# Editing a minibinder against the Profftella HscB homolog

The target is the co-chaperone protein HscB homolog from Profftella.

Target sequence: MKNYFDFFNLPKCFNIDMDLLDKIYYNFQKKIHPDNFIQKSKIDQDASVKLSTYLNKAYSILKDPFLRSIYLCKLNGIDLNTKLNLNFSHDFLEQQMKWRETLSIIKNKKDKGKLEILSKKIRKISKKEMRIIENFINKNQYNSAILNIHKLMFLKKFNIEINNAFMLMNITQ

Starting binder sequence: MTKIEKFVDDFFKSLKKSGFDAAFKRFKKFLEKYVKDLDEDEEDEIFDLLKKRKKKLSPENQDKVNEAVLYFYGVILALKQ

The two are predicted to dock like this:
């Protein structure tokens, strides 16, 4: 089996028709639904279960632009796990530490207004990183996208920390 | 004509002459017997031929061929993995 794009009859590229992906996913889901296969042979039933699992995973990867970009890198021989020794700048790593210090202060003061400002800032930076990744992928420069993919992973983790802080502030208020 | 080309050709001839249910029954029998013997290039050739040949059919028959394509994926997953 080639890849998830081929499975959905979509071009192997970053910019895919999301409405078409959703339409194909829904159509395939109807065709392979266990109820449609239950009254058939043992092989047919096993094929239905395995195919349903594969369909859902393929859809989850292609639906999310970030996961799609990672998958496209993998298809082009670039596995993020084999590039663990990334050369993050000192400034980038220092910025990560400073943001967590800022979040700690915001949490101690229970300053929801400043938390909202920080959240919007991180979302804006994350969108910029995703656009940079998209541009590299569109130019077939998959190796160049690795650093920005890892940067966006840090930002996604920090956004989870921000969301947890919102939840804690709502509970204690 | 290769064995794979003949298999796909026979499927589309049967679809036209005998309808989808008959064609699909033969398609399933072939896959049950031979799918474990197919390498990835042979699997890909079958997928490519099915997708190419279906484009000349009515939308209804294209949808039926898509069901056969999905079944082929399912059998590969069930019997080779």
């Amino acid at each position: 089996m080639k890849n998830y794009f081929d499975f959905f009859n979509l071009p192997k590229c970053f910019n895919i028709d999301m409405d078409l992906l959703d339409k194909i996913y829904y159509n395939f889901q109807k065709k392979i639904h266990p109820d449609n296969f239950i009254q058939k042979s043992k092989i047919d039933q096993d094929a239905s279960v395995k195919l349903s699992t594969y369909l859902n995973k393929a859809y989850s990867i292609l639906k999310d632009p970030f996961l799609r970009s990672i998958y496209l890198c993998k298809l082009n021989g670039i596995d993020l796990n084999t590039k663990l020794n990334l050369n993050f700048s000192h400034d980038f790593l220092e910025q990560q530490m400073k943001w967590r210090e800022t979040l700690s202060i915001i949490k101690n003061k229970k300053d929801k207004g400043k938390l909202e400002i920080l959240s919007k800032k991180i979302r804006k930076i994350s969108k910029k990183e995703m656009r940079i990744i998209e541009n590299f992928i569109n130019k077939n420069q998959y190796n160049s996208a690795i650093l920005n993919i890892h940067k966006l992973m840090f930002l996604k983790k920090f956004n989870i920390e921000i969301n947890n802080a919102f939840m804690l502030m709502n509970i204690t208020q | 004509m290769t064995k794979i080309e003949k298999f796909v050709d026979d499927f589309f001839k049967s679809l036209k002459k005998s309808g989808f249910d008959a064609a699909f029954k033969r398609f399933k029998k072939f896959l049950e017997k031979y799918v474990k013997d197919l390498d990835e290039d042979e699997e890909d050739e079958i997928f490519d031929l099915l997708k190419k040949r279906k484009k000349k059919l009515s939308p209804e028959n294209q949808d039926k061929v898509n069901e056969a394509v999905l079944y082929f994926y399912g059998v590969i997953l069930a019997l080779k993995q």

Every structure and every effect on binding described here comes from computer prediction, not from measurement.

## E32K

What happens when E32K reverses a charge in the binder's second helix? Predicted affinity rises. The glutamate rests against target I43 but sits close to target D44, another negative charge. Lysine forms a salt bridge with that aspartate, so the gain plausibly comes from replacing repulsion with attraction.

Nearby, binder L79 comes into contact with target I43, while binder K28 gives up its own salt bridge to target D44 and binder Y71 no longer rests against that residue. E32K is carried forward into the parent sequence, on which the next variant is built.

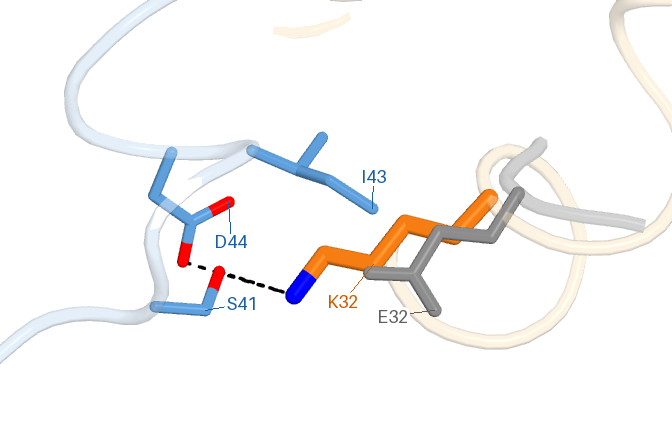
E32K beside target S41, I43 and D44, with the old side chain in gray, the new one in orange and target residues in blue. Throughout, dashed lines are the polar contacts of just the one model drawn; some don't hold up in repeat predictions, and the text doesn't count them.

## N66Q/E67D

How does the binder respond to N66Q/E67D, which lengthens one side chain in helix 4 and shortens the next? The pair is predicted to be advantageous. Binder N66 has no lasting contact with the target, whereas the longer glutamine lies against target F28 and K31. Binder E67 only grazes target K31, but aspartate makes a salt bridge with it.

Either new interaction could account for the gain, and this variant cannot separate them. Both edits join the parent sequence.

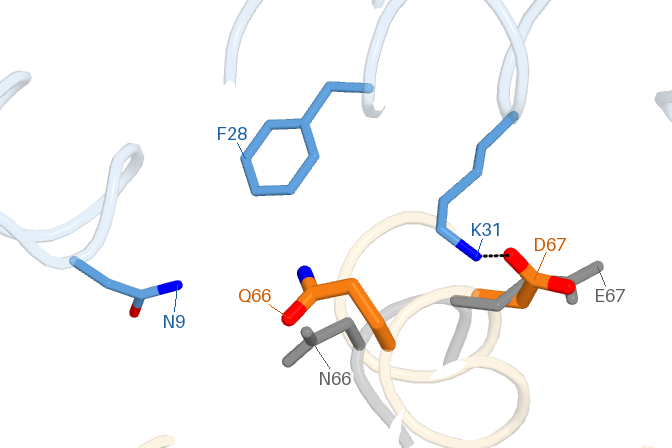
N66Q/E67D with target N9, F28 and K31.

## L79K

Does it matter if L79K puts a charge near the end of helix 4? The edit is predicted to be neutral. Binder L79 leans on target I43, and lysine makes no persistent contact in its place. Binder K32 also loses a hydrogen bond that it makes to target S41 in the parent sequence. Neither interaction seems essential, but with nothing gained, L79 stays.

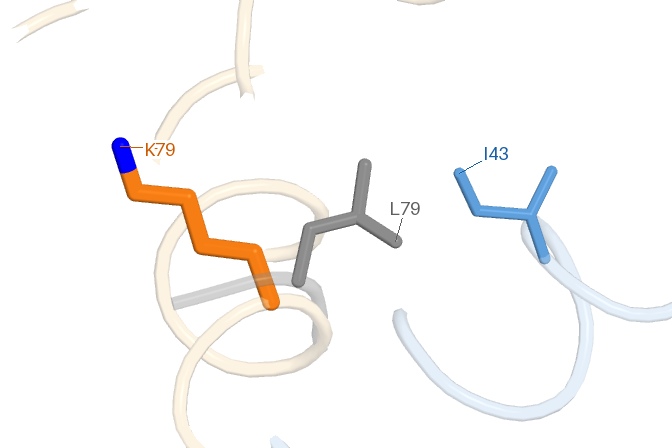
L79K next to target I43.

## G74I/A78L

What follows when G74I/A78L enlarges two small residues in helix 4? Predicted affinity falls sharply. In the parent sequence, binder G74 lightly brushes target A47 and L51, and binder A78 fits against target D46 and A47.

The variant cannot be placed on the target with confidence, so there are no new contacts to interpret. A reasonable inference is that the two helices approach too closely here to admit branched side chains, although the blame cannot be assigned to either edit alone. Both are discarded.

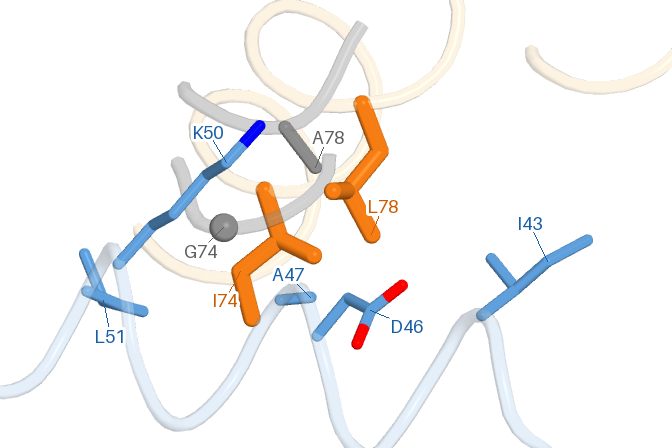
G74I/A78L with target I43, D46, A47, K50 and L51.

## G74W

And if G74W alone introduces a large aromatic ring? This is predicted to be severely damaging. Where glycine only skims target A47 and L51, tryptophan lies against target D44 and A47 and hydrogen bonds to the backbone of that aspartate.

Those additions come at a price: binder K32 loses touch with target S41 and I43, and binder Y71 with target F37. The ring probably wedges the surfaces apart, showing how a residue can gain contacts while the interface as a whole suffers. G74 is retained.

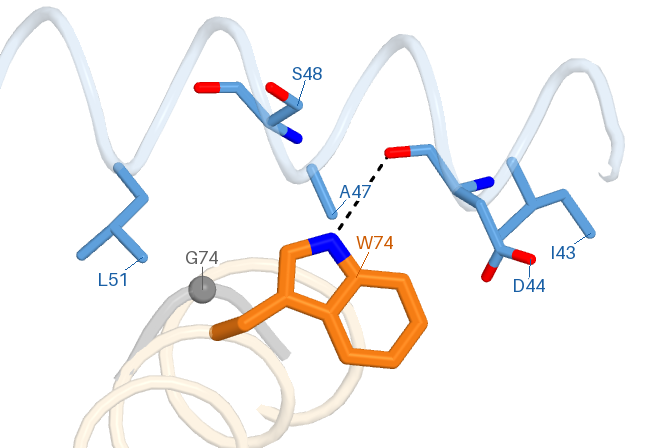
G74W among target I43, D44, A47, S48 and L51.

## A22K

What does A22K, an added positive charge in helix 2, do? Predicted affinity is essentially unchanged. Neither alanine nor lysine engages the target from this position, which likely explains the indifference. The hydrogen bond from binder K32 to target S41 disappears, again without apparent cost. The parent sequence keeps A22.

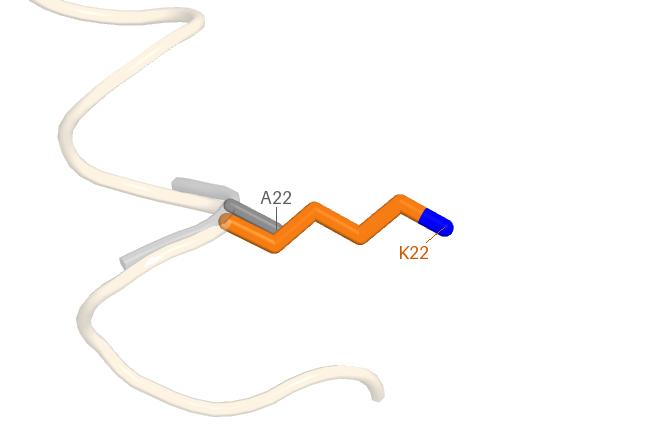
A22K, with no target residue near enough to be drawn.

## Q66M/V69I

How does Q66M/V69I, which makes helix 4 more hydrophobic, fare? The pair is predicted to be tolerated, with no clear gain. Methionine lies against target F28 and K31 just as glutamine does, suggesting that reach matters more than the amide group at binder position 66. Neither valine nor isoleucine at binder position 69 holds a contact with the target.

Binder K32 slips away from target I43, and binder K51 loses a hydrogen bond to target N9. Neither edit is adopted.

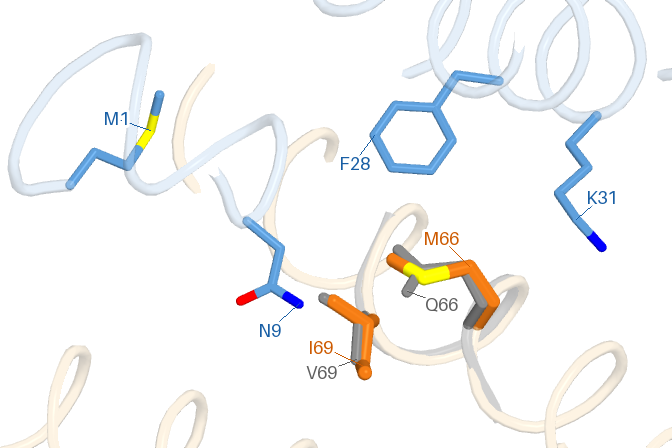
Q66M/V69I with target M1, N9, F28 and K31.

## K51G/Y71M

What comes of K51G/Y71M, with one edit in helix 3 and one in helix 4? The combination is predicted to be strongly deleterious. Binder K51 hydrogen bonds to target N9 and to the backbone of target D6, and glycine preserves neither bond. Binder Y71 rests against target F37 and D44 and hydrogen bonds to the latter, while methionine keeps only the F37 contact. Binder K32 also loses its links to target S41, I43 and D44.

Polar interactions thus vanish at separate parts of the interface, and glycine may also destabilize helix 3. How much each edit contributes is unresolved, and both are dropped.

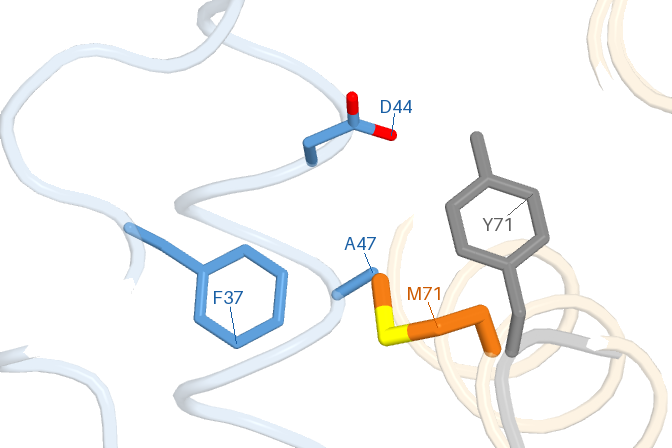
The Y71M edit with target F37, D44 and A47.

## K28Y/V69I

Where does K28Y/V69I, an aromatic ring in helix 2 together with a longer side chain in helix 4, leave the binder? Predicted affinity falls. Binder K28 has no stable partner in the parent sequence, and tyrosine adds a hydrogen bond to target D44. Binder I69 just grazes target M1. However, binder K32 loses its salt bridge to target D44, along with its contacts to target S41 and I43.

Farther away, binder D44 gains a hydrogen bond to the backbone of target K2 and binder Y73 meets target Y54, but binder D48 comes close to the similarly charged target D6. Tyrosine may be displacing the lysine. That V69I also appears in a neutral variant supports this reading without proving it. The parent sequence is unchanged.

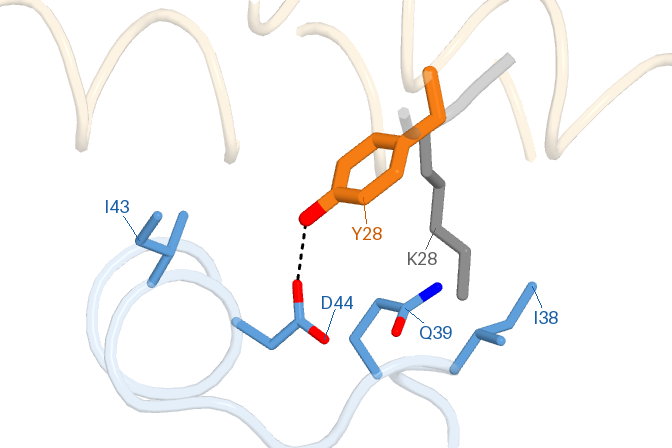
The K28Y edit with target I38, Q39, I43 and D44.

## Y73V

What is the effect of Y73V, which trades a ring in helix 4 for a small branched side chain? The edit is predicted to be neutral. Tyrosine lies against target M1 and F7, and valine keeps both contacts while also reaching target L51. Binder F47 settles against target D6, and binder D48 again approaches that residue's negative charge.

Hydrophobic contact seems sufficient at position 73, with no need for a ring or a hydroxyl. Y73 nevertheless stays, since valine offers no clear advantage.

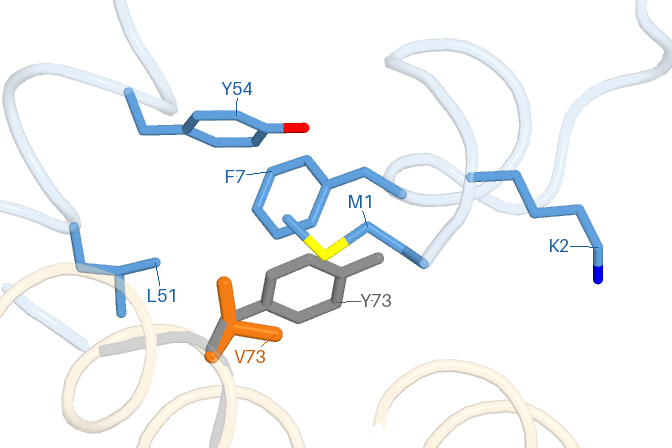
Y73V with target M1, K2, F7, L51 and Y54.

## L70F/G74L

How does the interface take L70F/G74L, two larger side chains a turn apart in helix 4? Predicted affinity drops steeply, and no reliable bound arrangement emerges. In the parent sequence, binder L70 nestles against target F7, F28 and K31, while binder G74 sits by target A47 and L51.

Every variant that enlarges position 74 has fared badly, so crowding there is a likely cause. Whether phenylalanine alone would fit at position 70 remains unknown. Neither edit is kept.

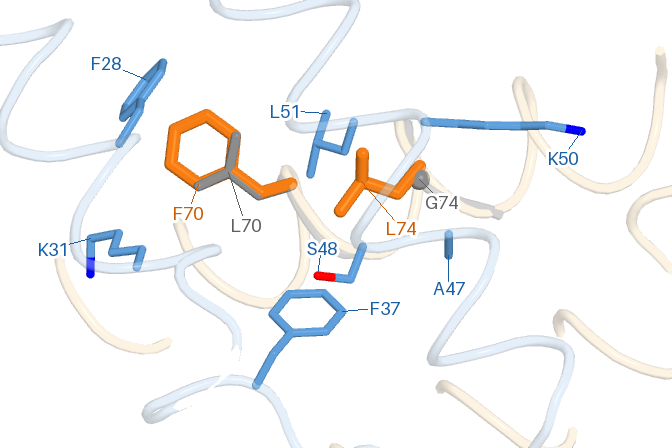
L70F/G74L laid onto the parent sequence's pose, with target F28, K31, F37, A47, S48, K50 and L51.

## K32S

What if K32S puts a short, uncharged side chain in helix 2? The edit is predicted to be tolerated, leaving affinity about level. Serine gives up the lysine's hydrogen bond to target S41, its contact with target I43 and its salt bridge to target D44.

Binder K28, however, now forms a salt bridge with target D44 and may compensate. This also suggests that E32K helps in part simply by removing a negative charge. K32 remains in the parent sequence.

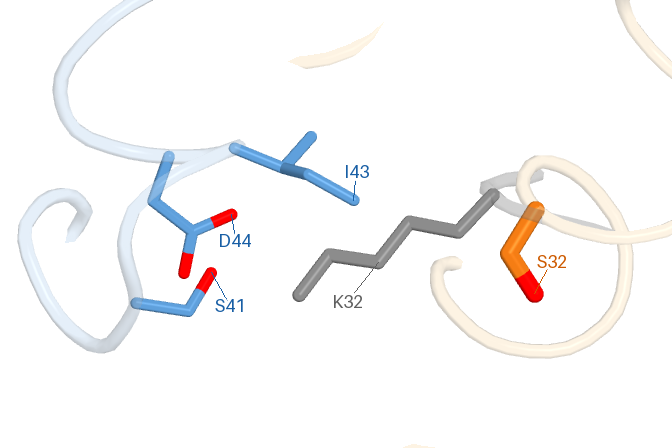
K32S beside target S41, I43 and D44.

## L70N

How does L70N, a polar side chain of similar size in helix 4, compare? It is predicted to be highly damaging. Leucine touches target F7, F28 and K31, but asparagine holds on to F28 alone, and binder Q66 also loses its contacts with target F28 and K31.

An amide is a poor partner for aromatic rings and the hydrocarbon stem of a lysine, and it is costly to bury without hydrogen bonds. Leucine therefore appears to anchor this patch, and it is retained.

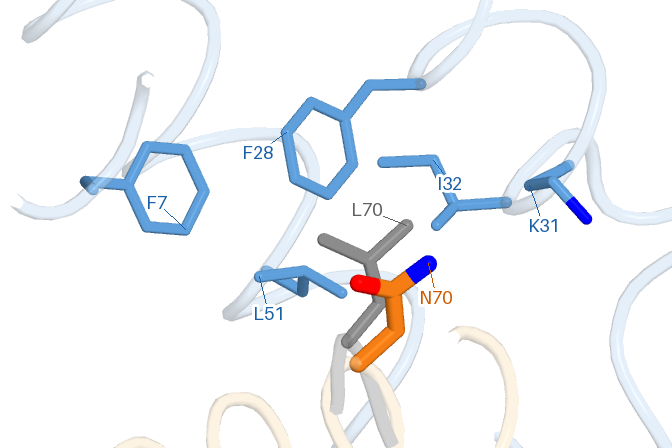
L70N among target F7, F28, K31, I32 and L51.

## K28R

Does K28R, exchanging one positive residue for another in helix 2, make a difference? The edit is predicted to be beneficial. Lysine has no regular contact here, whereas arginine lies against I38 in a target loop, although it also comes near the positive charge of target K40.

Its longer reach and flat guanidinium group may supply enough packing to outweigh that repulsion. Unlike in the variant carrying tyrosine here, binder K32 keeps its interactions. K28R becomes part of the parent sequence.

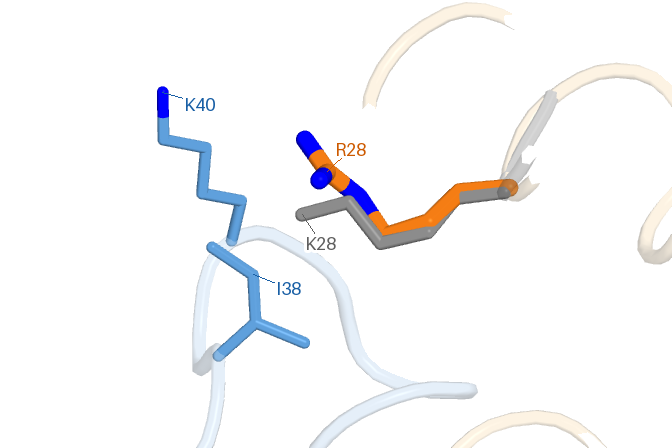
K28R with target I38 and K40.

## F47R

What happens when F47R replaces a ring in helix 3 with a positive charge? Predicted affinity falls a long way. Binder F47 makes only glancing contact with target M1. Arginine gains a salt bridge to target D6, but it also presses against the positively charged target K2. Meanwhile, binder Y71 loses contact with target I38, and binder I76 with target M1.

Repulsion may contribute, and phenylalanine may also support the binder's own fold, which contacts with the target would not reveal. F47 stays.

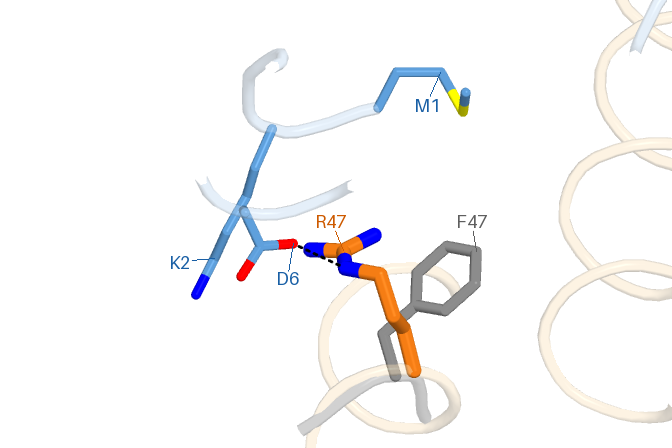
F47R with target M1, K2 and D6.

## K32E

With R28 in place, how does K32E, a return to the starting residue, perform? It is predicted to be deleterious. Glutamate keeps none of the lysine's interactions with target S41, I43 and D44. Binder R28 also parts from target I38, and binder Y71 no longer rests against target D44.

Since serine is tolerated here, albeit beside K28, the likelier problem is a negative charge facing target D44, beyond the mere loss of lysine. The edit is not carried forward.

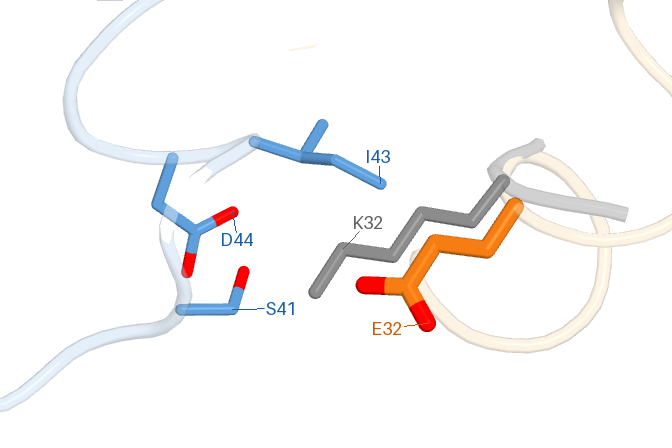
K32E beside target S41, I43 and D44.

## K32F

What about K32F, a hydrophobic ring at the same position? Predicted affinity falls markedly. Phenylalanine keeps the contact with target I43 but cannot make the hydrogen bond to target S41 or the salt bridge to target D44. Binder R28 leaves target I38 for Q39 and a salt bridge with target D44. Binder F24 picks up target I38, and binder L79 loses target I43.

Serine also lacks the lysine's bonds, so their absence is not enough to explain the result. The bulky ring probably forces a less favorable arrangement on its neighbors. K32 is kept.

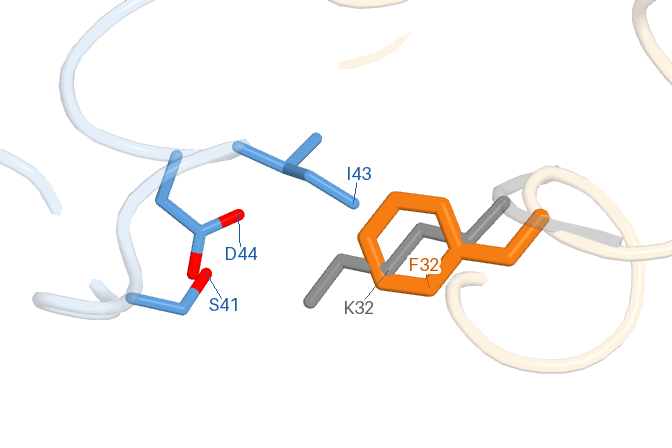
K32F beside target S41, I43 and D44.

## What this target asks of a binder

The best design carries K28R/E32K/N66Q/E67D. Its predicted affinity is far higher than that of the starting binder, and its interface is modelled with confidence.

Final binder sequence: MTKIEKFVDDFFKSLKKSGFDAAFKRFRKFLKKYVKDLDEDEEDEIFDLLKKRKKKLSPENQDKVQDAVLYFYGVILALKQ

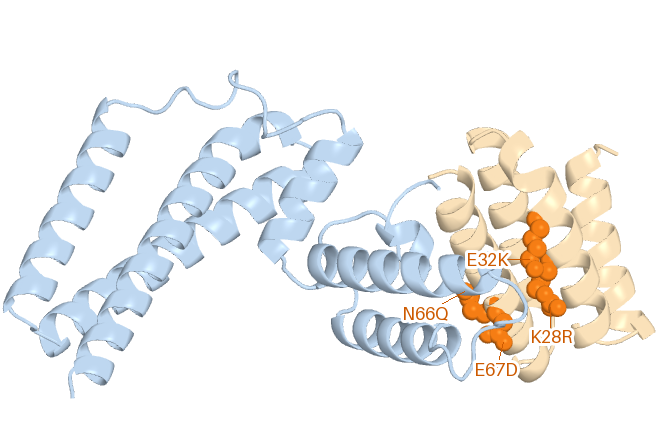
The final complex, with the target in pale blue, the binder in pale orange and the side chains that differ from the start as orange spheres.

The predictions favor a closely fitting, hydrophobic face on binder helix 4. Leucine suits position 70, against target F7, F28, K31 and I32. Position 73 accepts tyrosine or valine beside target M1 and F7, while binder I76 and L77, both unedited, cover target M1 and, in the case of L77, target K50, L51 and Y54. Glycine is favored at position 74, and alanine is the cautious choice at 78.

Around that face, the predictions favor complementary polar groups. Binder D63 and D67 pair with target K31, beside a long side chain, glutamine or methionine, at position 66. Binder D48 pairs with target K2. Binder K51, facing target D6 and N9, and binder Y71, facing target F37, I38 and D44, are worth keeping, although they were only changed together. In helix 2, arginine at 28 reaches target I38, and lysine at 32 meets target D44, with serine tolerated there while position 28 is lysine.

The predictions argue against bulk at binder position 74, a polar amide at 70, a negative charge or a large ring at 32, and arginine at 47. Positions 22 and 79 accept lysine with little change. Throughout, a new contact is a poor guide to predicted affinity when it disturbs the interactions around it.